Q: The target is bacterial dTDP-glucose 4,6-dehydratase: MLITRSSNNYGPYQYPEKIIPLFITNAVDDQPLPVYGDGRNVRDWLYVDDNCAGIDLVLREGAPGHVYNVGGGNDVQNLDVTRRILALLGKDERLIRFVTDRPGHDRRYAVDCAKLHGLGWAPRISFETGLERTVEWYVTHPEWWRPIKSGEWRAYYQRQYGDLA

The starting minibinder is: MRIRKFNYGDVKIVQIIFSPGEDLENVDIDDLVDEIVEDIEDFLDLNDDLLKDLREELKLFLEELAESSDDDDDGQLVILLKKKKKR

Computed backbone of the complex, before any changes:
């Protein structure tokens, strides 16, 4: 049995309730981007392809009974993420809306990937490149995310498929 | 929380995705671990030693997420099981 652990994955097909796709899709529609506190919270963002490559390497070469952390090495403040999204979309920073932060949370989330690096893994997708790809994907796939955000699809889904469990 | 169970060749894979603001709010972590294990144990068919190891790793991961995450973070834990032979 092998286990991988990761957090803050981003890329195509992420539901638009998560910060990166929420901010992309809100900015496309000229809606406010809610940034908690002063936006100085830091995340280690991991592009989905790098996570998949890490899992694949652990599957092939990992030691049984071991746990491997997968991290992107991209410590970026949430405000910087927000500004990069707006710049990529050509949108005004006046869309940024600072909202009350959650109390007591660590503003840094670090992932120690030493074991995975020992297998020869390293992240290959920079946050700049990964974010550009992600923005382009959402801009070119509104048919995927617009129904999710509209609520009408959610209401229809509940009526038609609510008992399929 | 979303749990996916699938086979990749001879490997059983369980992918668990946590949203701390949705899944960990006002939740006893031991009860959540029990719920997860009950959902996946038949698919994985683990012996008692591996099941104990799994419970401990789930608890550690959930405790770390509960301490360090905000509402828009997620955590992902992937279990890779290469079964050779039962018994």

A: All structures and effects on binding here are computed predictions, not measurements.

Q: Does E57R/F61Y/E64I/I79L push the binder's affinity up or down?

A: Far down, by prediction. In binder helix 2, I64 gives up the salt bridge to target R5, and R57 leaves target I3 and V67 to hydrogen-bond with the G65 backbone. Y61 takes over that packing, but losing the acids near R5 may outweigh it.

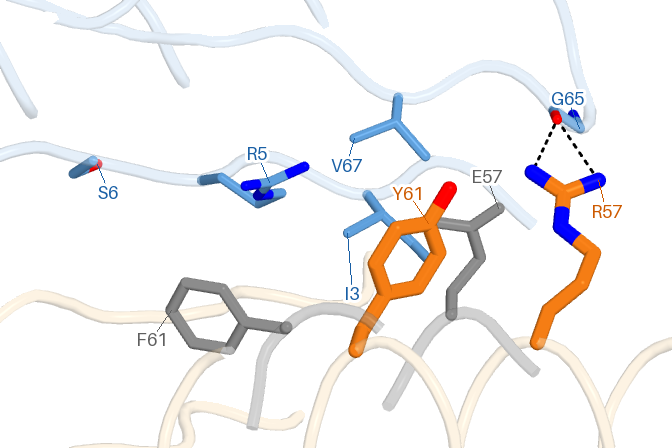
E57R/F61Y near target I3, R5 and V67, with old side chains gray, new ones orange and target residues blue. Only one of the repeated predictions is pictured each time, with dashes for its possible hydrogen bonds; the text counts only contacts that most of the models share.

Q: Is the Y8F variant stronger or weaker than the running best, still the starting design?

A: Much weaker, as modelled. Binder Y8 rests against target L59, whereas F8 finds no lasting contact. Only a hydroxyl is removed, so it may help position the ring.

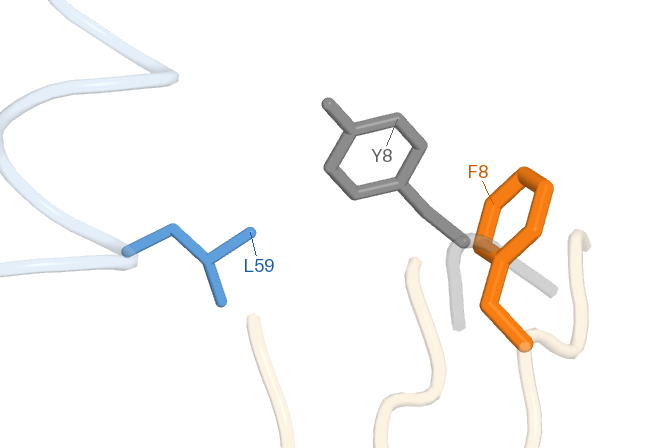
Y8F beside target L59.

Q: Does Y8L/E64D/D74G/L81V outperform the running best?

A: No, it is predicted to underperform badly. L8 loses target L59, the shorter D64 misses target R5, and G74 drops the loop's hydrogen bonds to target N8. Any of these could contribute.

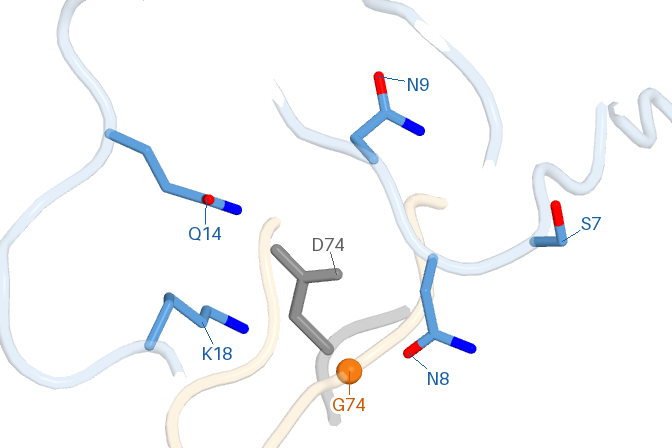
D74G near target N8, N9 and K18.

Q: Does E64N/D71W/L77H/K82M improve binding, or is it a liability?

A: It's a large predicted liability. Removing two acids costs the salt bridges to target R5 and R102, and the binder adopts a different pose, which obscures each replacement's role.

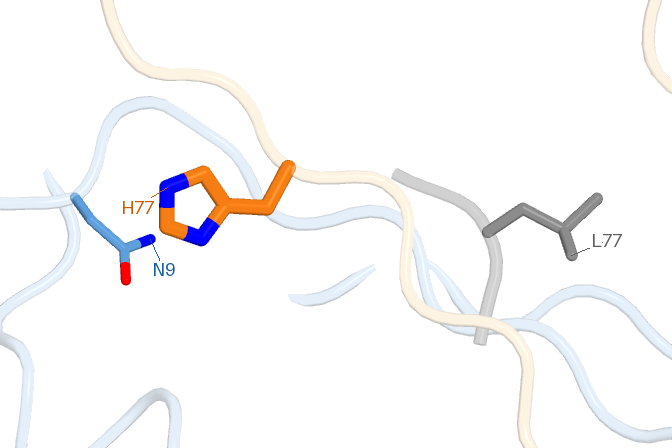
L77H near target N9, with the old binder laid onto the new pose.

Q: How does L46A/D70Y/L77V/L80F look for binding?

A: Poor; modelled binding deteriorates sharply and the pose shifts. Y70 forfeits the salt bridge to target R43. In binder strand 3, the smaller V77 only grazes target I3 and R5, while F80 loses target I55, suggesting a poorer fit.

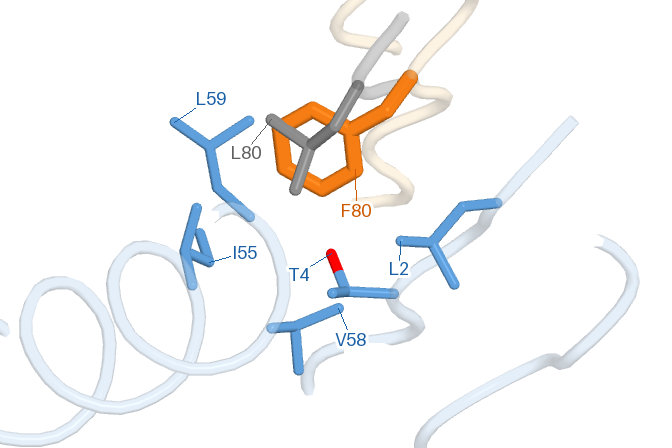
L80F among target L2, I55 and L59.

Q: How does E57L/L65R/S68G/D71N affect recognition of the target?

A: Predicted recognition suffers. Neutral N71 loses the salt bridge to target R102, G68 has no side chain to lay against target Y109, and L57 keeps target I3 but loses V67.

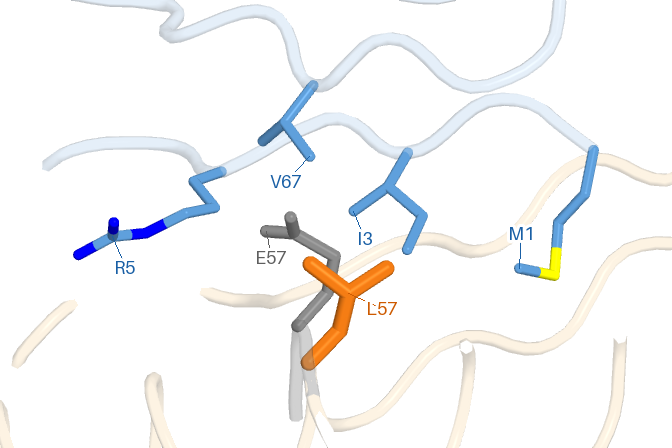
E57L near target I3 and V67.

Q: Would S68H/D73E/Q76Y/L77H move affinity up or down?

A: Steeply down, the prediction suggests, with no reliable placement of the binder. The original residues contact target Y109, R43, N51, I3 and R5, but which disruption matters is unclear.

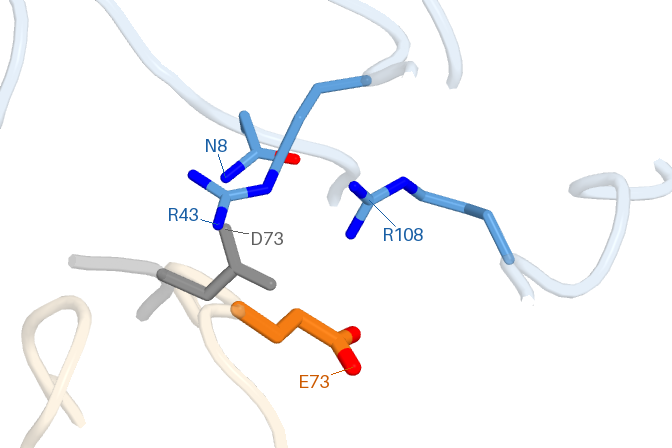
D73E with target N8, R43 and R108.

Q: Which better describes S19R/E67R/S68N/L77M: stronger than the running best, or weaker?

A: Stronger, by prediction. Binder R19 trades a hydrogen bond to target K18 for a salt bridge with neighbouring E17. N68 and M77 preserve the earlier packing, and R67 makes no lasting contact. The charge pair plausibly helps, though it isn't isolated. All four replacements carry forward.

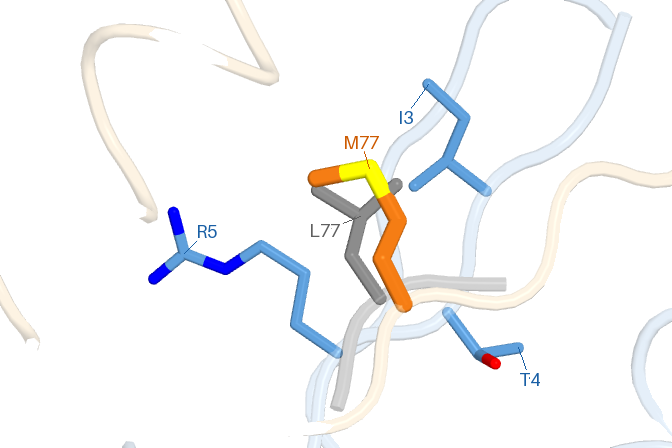
L77M beside target I3 and R5.

Q: Does Y8M/L50I/F61I/R67T outperform this new running best?

A: No, it is expected to underperform greatly. Binder positions 8, 50 and 61 lose their packing against target L59, M1 and R5, respectively. A flat ring at 61 probably suits the arginine better than branched isoleucine does.

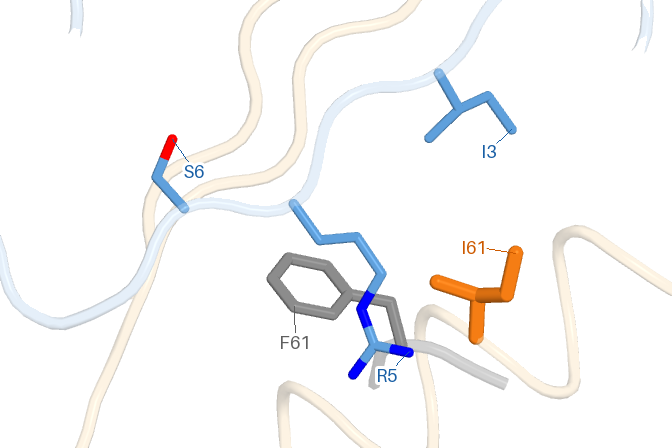
F61I near target I3 and R5.

Q: Is R19T/L46A/E64D/D73F an improvement or a liability?

A: Neither; it's about neutral in the prediction and isn't kept. Salt bridges to target E17, R5 and R43 disappear. Possibly in compensation, F73 lies against target S7, N8, R43 and Y109, while T19 and D64 hydrogen-bond to target K18 and Y109, respectively.

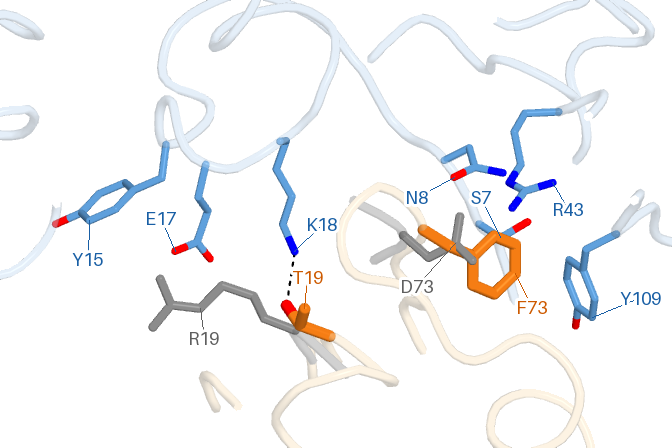
D73F/R19T with target E17, K18, R43 and Y109.

Q: How does binding look with L51I/F61W/S69F/D70G?

A: Promising: predicted binding improves. F69 settles against target S7 and Y109, where serine had no stable contact, and W61 keeps a ring on target R5. Added aromatic packing may outweigh position 70's lost salt bridge to target R43. All four replacements join the running best.

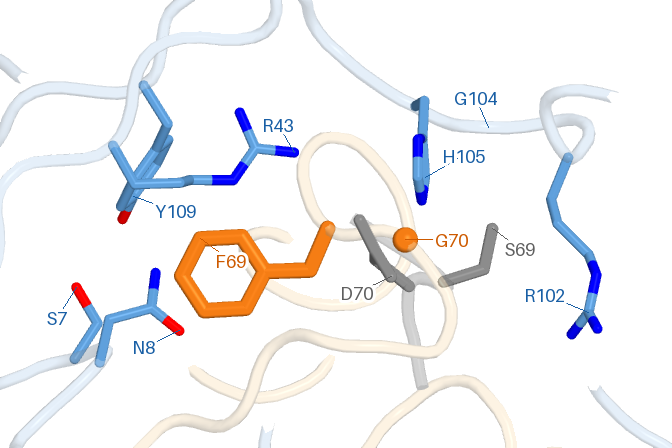
D70G/S69F near target S7, R43 and Y109.

Q: Could you help me understand what D74E/G75S/V78I/L80N does to recognition?

A: It suffers, as modelled. E74 and I78 retain most contacts, and S75 adds hydrogen bonds to target S6 and S7. However, polar N80 loses packing against target L2 and I55 despite keeping its backbone pairing, a likely cost on this hydrophobic patch.

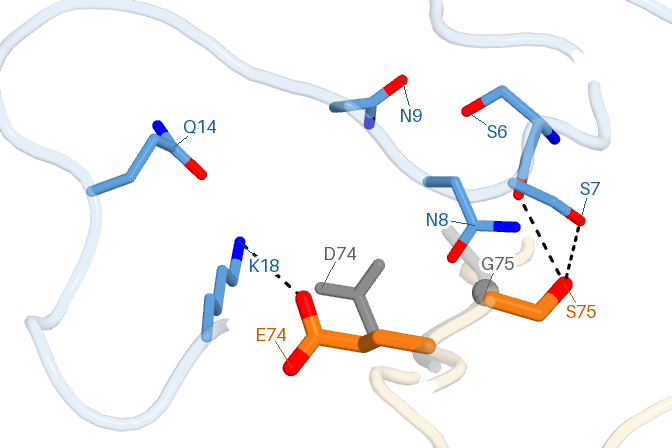
D74E/G75S beside target S6, S7, N8 and K18.

Q: I'd welcome your opinion on whether L65R/F69V/D72S/I79P raises or lowers affinity.

A: It lowers predicted affinity severely, leaving no trustworthy pose to interpret. Proline at 79 could distort binder strand 3, and V69 removes the ring that meets target Y109, but both explanations are conjecture.

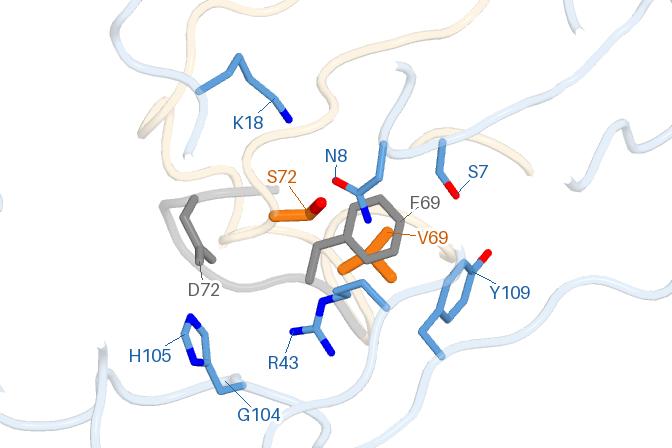
D72S/F69V near target S7, K18 and Y109, with the variant laid onto the earlier design's pose.

Q: Does D71P make a stronger binder or a weaker one?

A: A stronger one, by prediction, and it is carried forward. The salt bridge to target R102 goes, but P71 nestles against target Y36, R102 and H105, and its backbone hydrogen-bonds to target Q160. This lone replacement earns the credit, perhaps by stiffening the loop as well as adding packing.

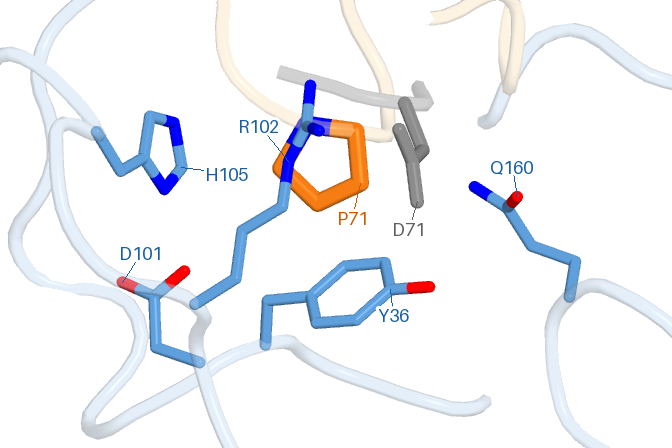
D71P among target Y36, R102, H105 and Q160.

Q: Does R19Q/E64D/G75F/K82P outperform the running best?

A: No, it underperforms in the prediction. Q19 loses the salt bridge to target E17, D64 keeps target R5 but loses Y109, and P82 releases target L59. New packing between F75 and target Y109 apparently doesn't compensate.

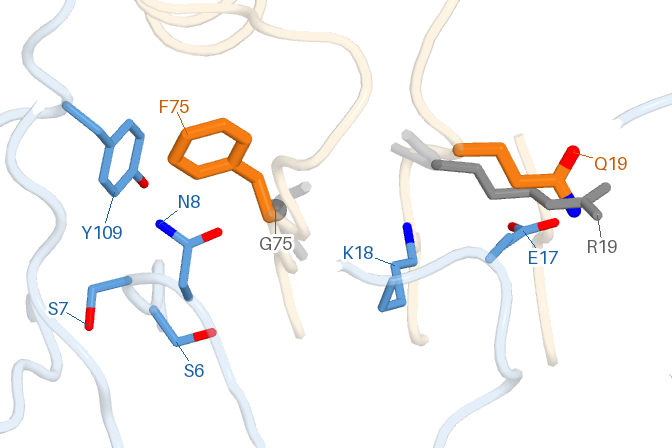
G75F/R19Q with target E17, K18 and Y109.

Q: Does E22N/L54I/E57L/K82R help binding, or is it a liability?

A: It's a major liability, as computed. L57 again loses target V67, and R82 keeps its hydrogen bond to target L59 but not the packing. Binder N68 and F69 also shed contacts. These modest changes don't fully explain the drop.

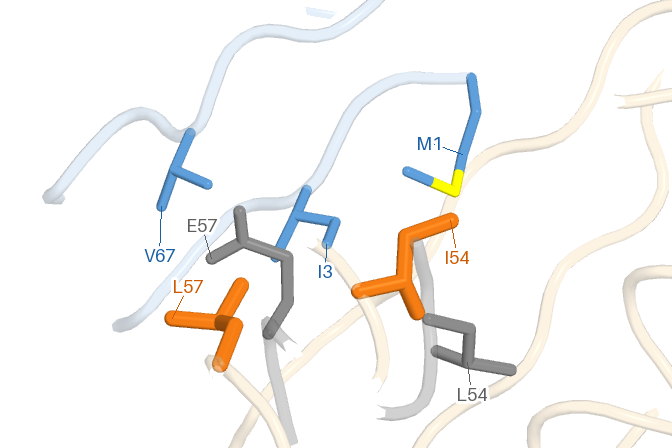
E57L/L54I near target M1, I3 and V67.

Q: What is the outlook for L50F/F69H/D73S/L81V?

A: Poor; expected binding deteriorates greatly. H69 loses the packing against target S7 and Y109, and S73 loses target R43. Serine offers neither aspartate's charge nor phenylalanine's broad surface, which may matter here.

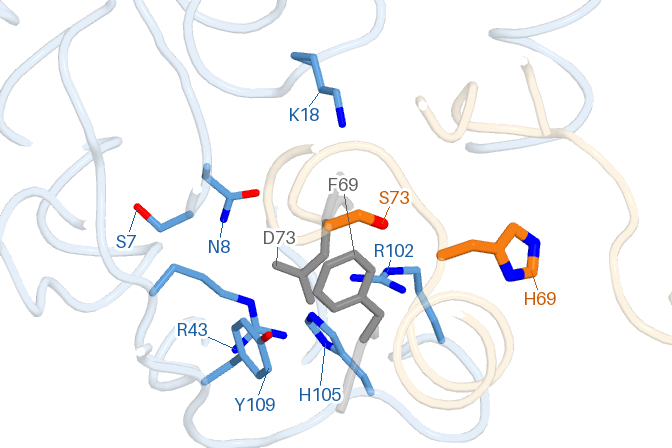
D73S/F69H near target S7, R43 and Y109.

Q: I wonder how R19F/E57R/Q76R/L81V affects recognition.

A: Predicted recognition suffers heavily. F19 touches target E17 but cannot pair with its charge, and R76 keeps its backbone bond to target S6. R57 leaves target I3 and V67, and binder W61 moves onto them from target R5, suggesting that helix 2 sits less well.

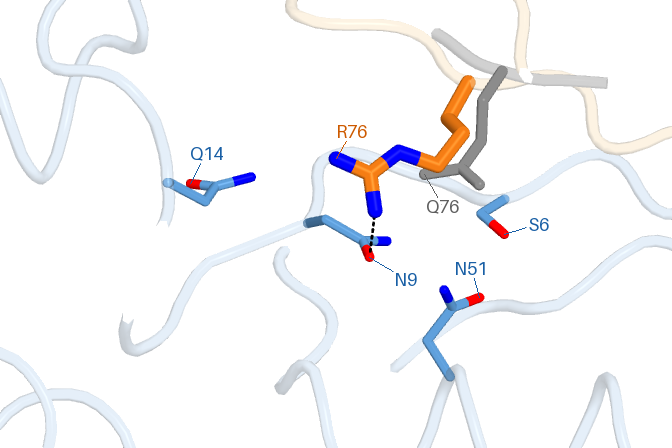
Q76R near target S6 and N51.

Q: Which design comes out best overall?

A: The one carrying S19R/L51I/F61W/E67R/S68N/S69F/D70G/D71P/L77M, with a confidently modelled interface and far better predicted binding than the start: MRIRKFNYGDVKIVQIIFRPGEDLENVDIDDLVDEIVEDIEDFLDLNDDLIKDLREELKLWLEELARNFGPDDDGQMVILLKKKKKR

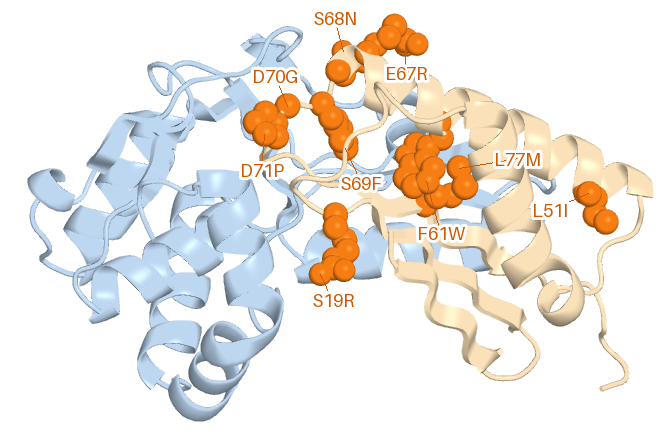
The final complex, with the target pale blue, the binder pale orange and side chains that differ from the start as orange spheres.

Q: What does this target want from a binder?

A: The predictions favor a strand that pairs with the target's own: binder Q76, V78 and L80 bond to the backbones of target S6, T4 and L2. Hydrophobic side chains at binder 77 to 81 cover target M1, L2, I3, I55 and L59, and binder K82 also holds L59. On helix 2, they favor E57 against target I3 and V67, with an aromatic at 61 and glutamate at 64 against target R5.

In the binder's loops, they favor phenylalanine at 69 against target Y109, proline at 71 against target Y36, R102 and H105, and complementary charges: R19, D73 and D74 opposite target E17, R43 and K18. Packing can apparently replace a salt bridge, most clearly at 71 and possibly with phenylalanine at 73.

They argue against replacing binder Y8, although it has no steady contact in the final complex. Other things to avoid are a polar residue at 80, histidine at 77, proline within strand 3, and leucine or arginine at 57. Only Y8F and D71P appear alone, so the other preferences are inferred from combined replacements.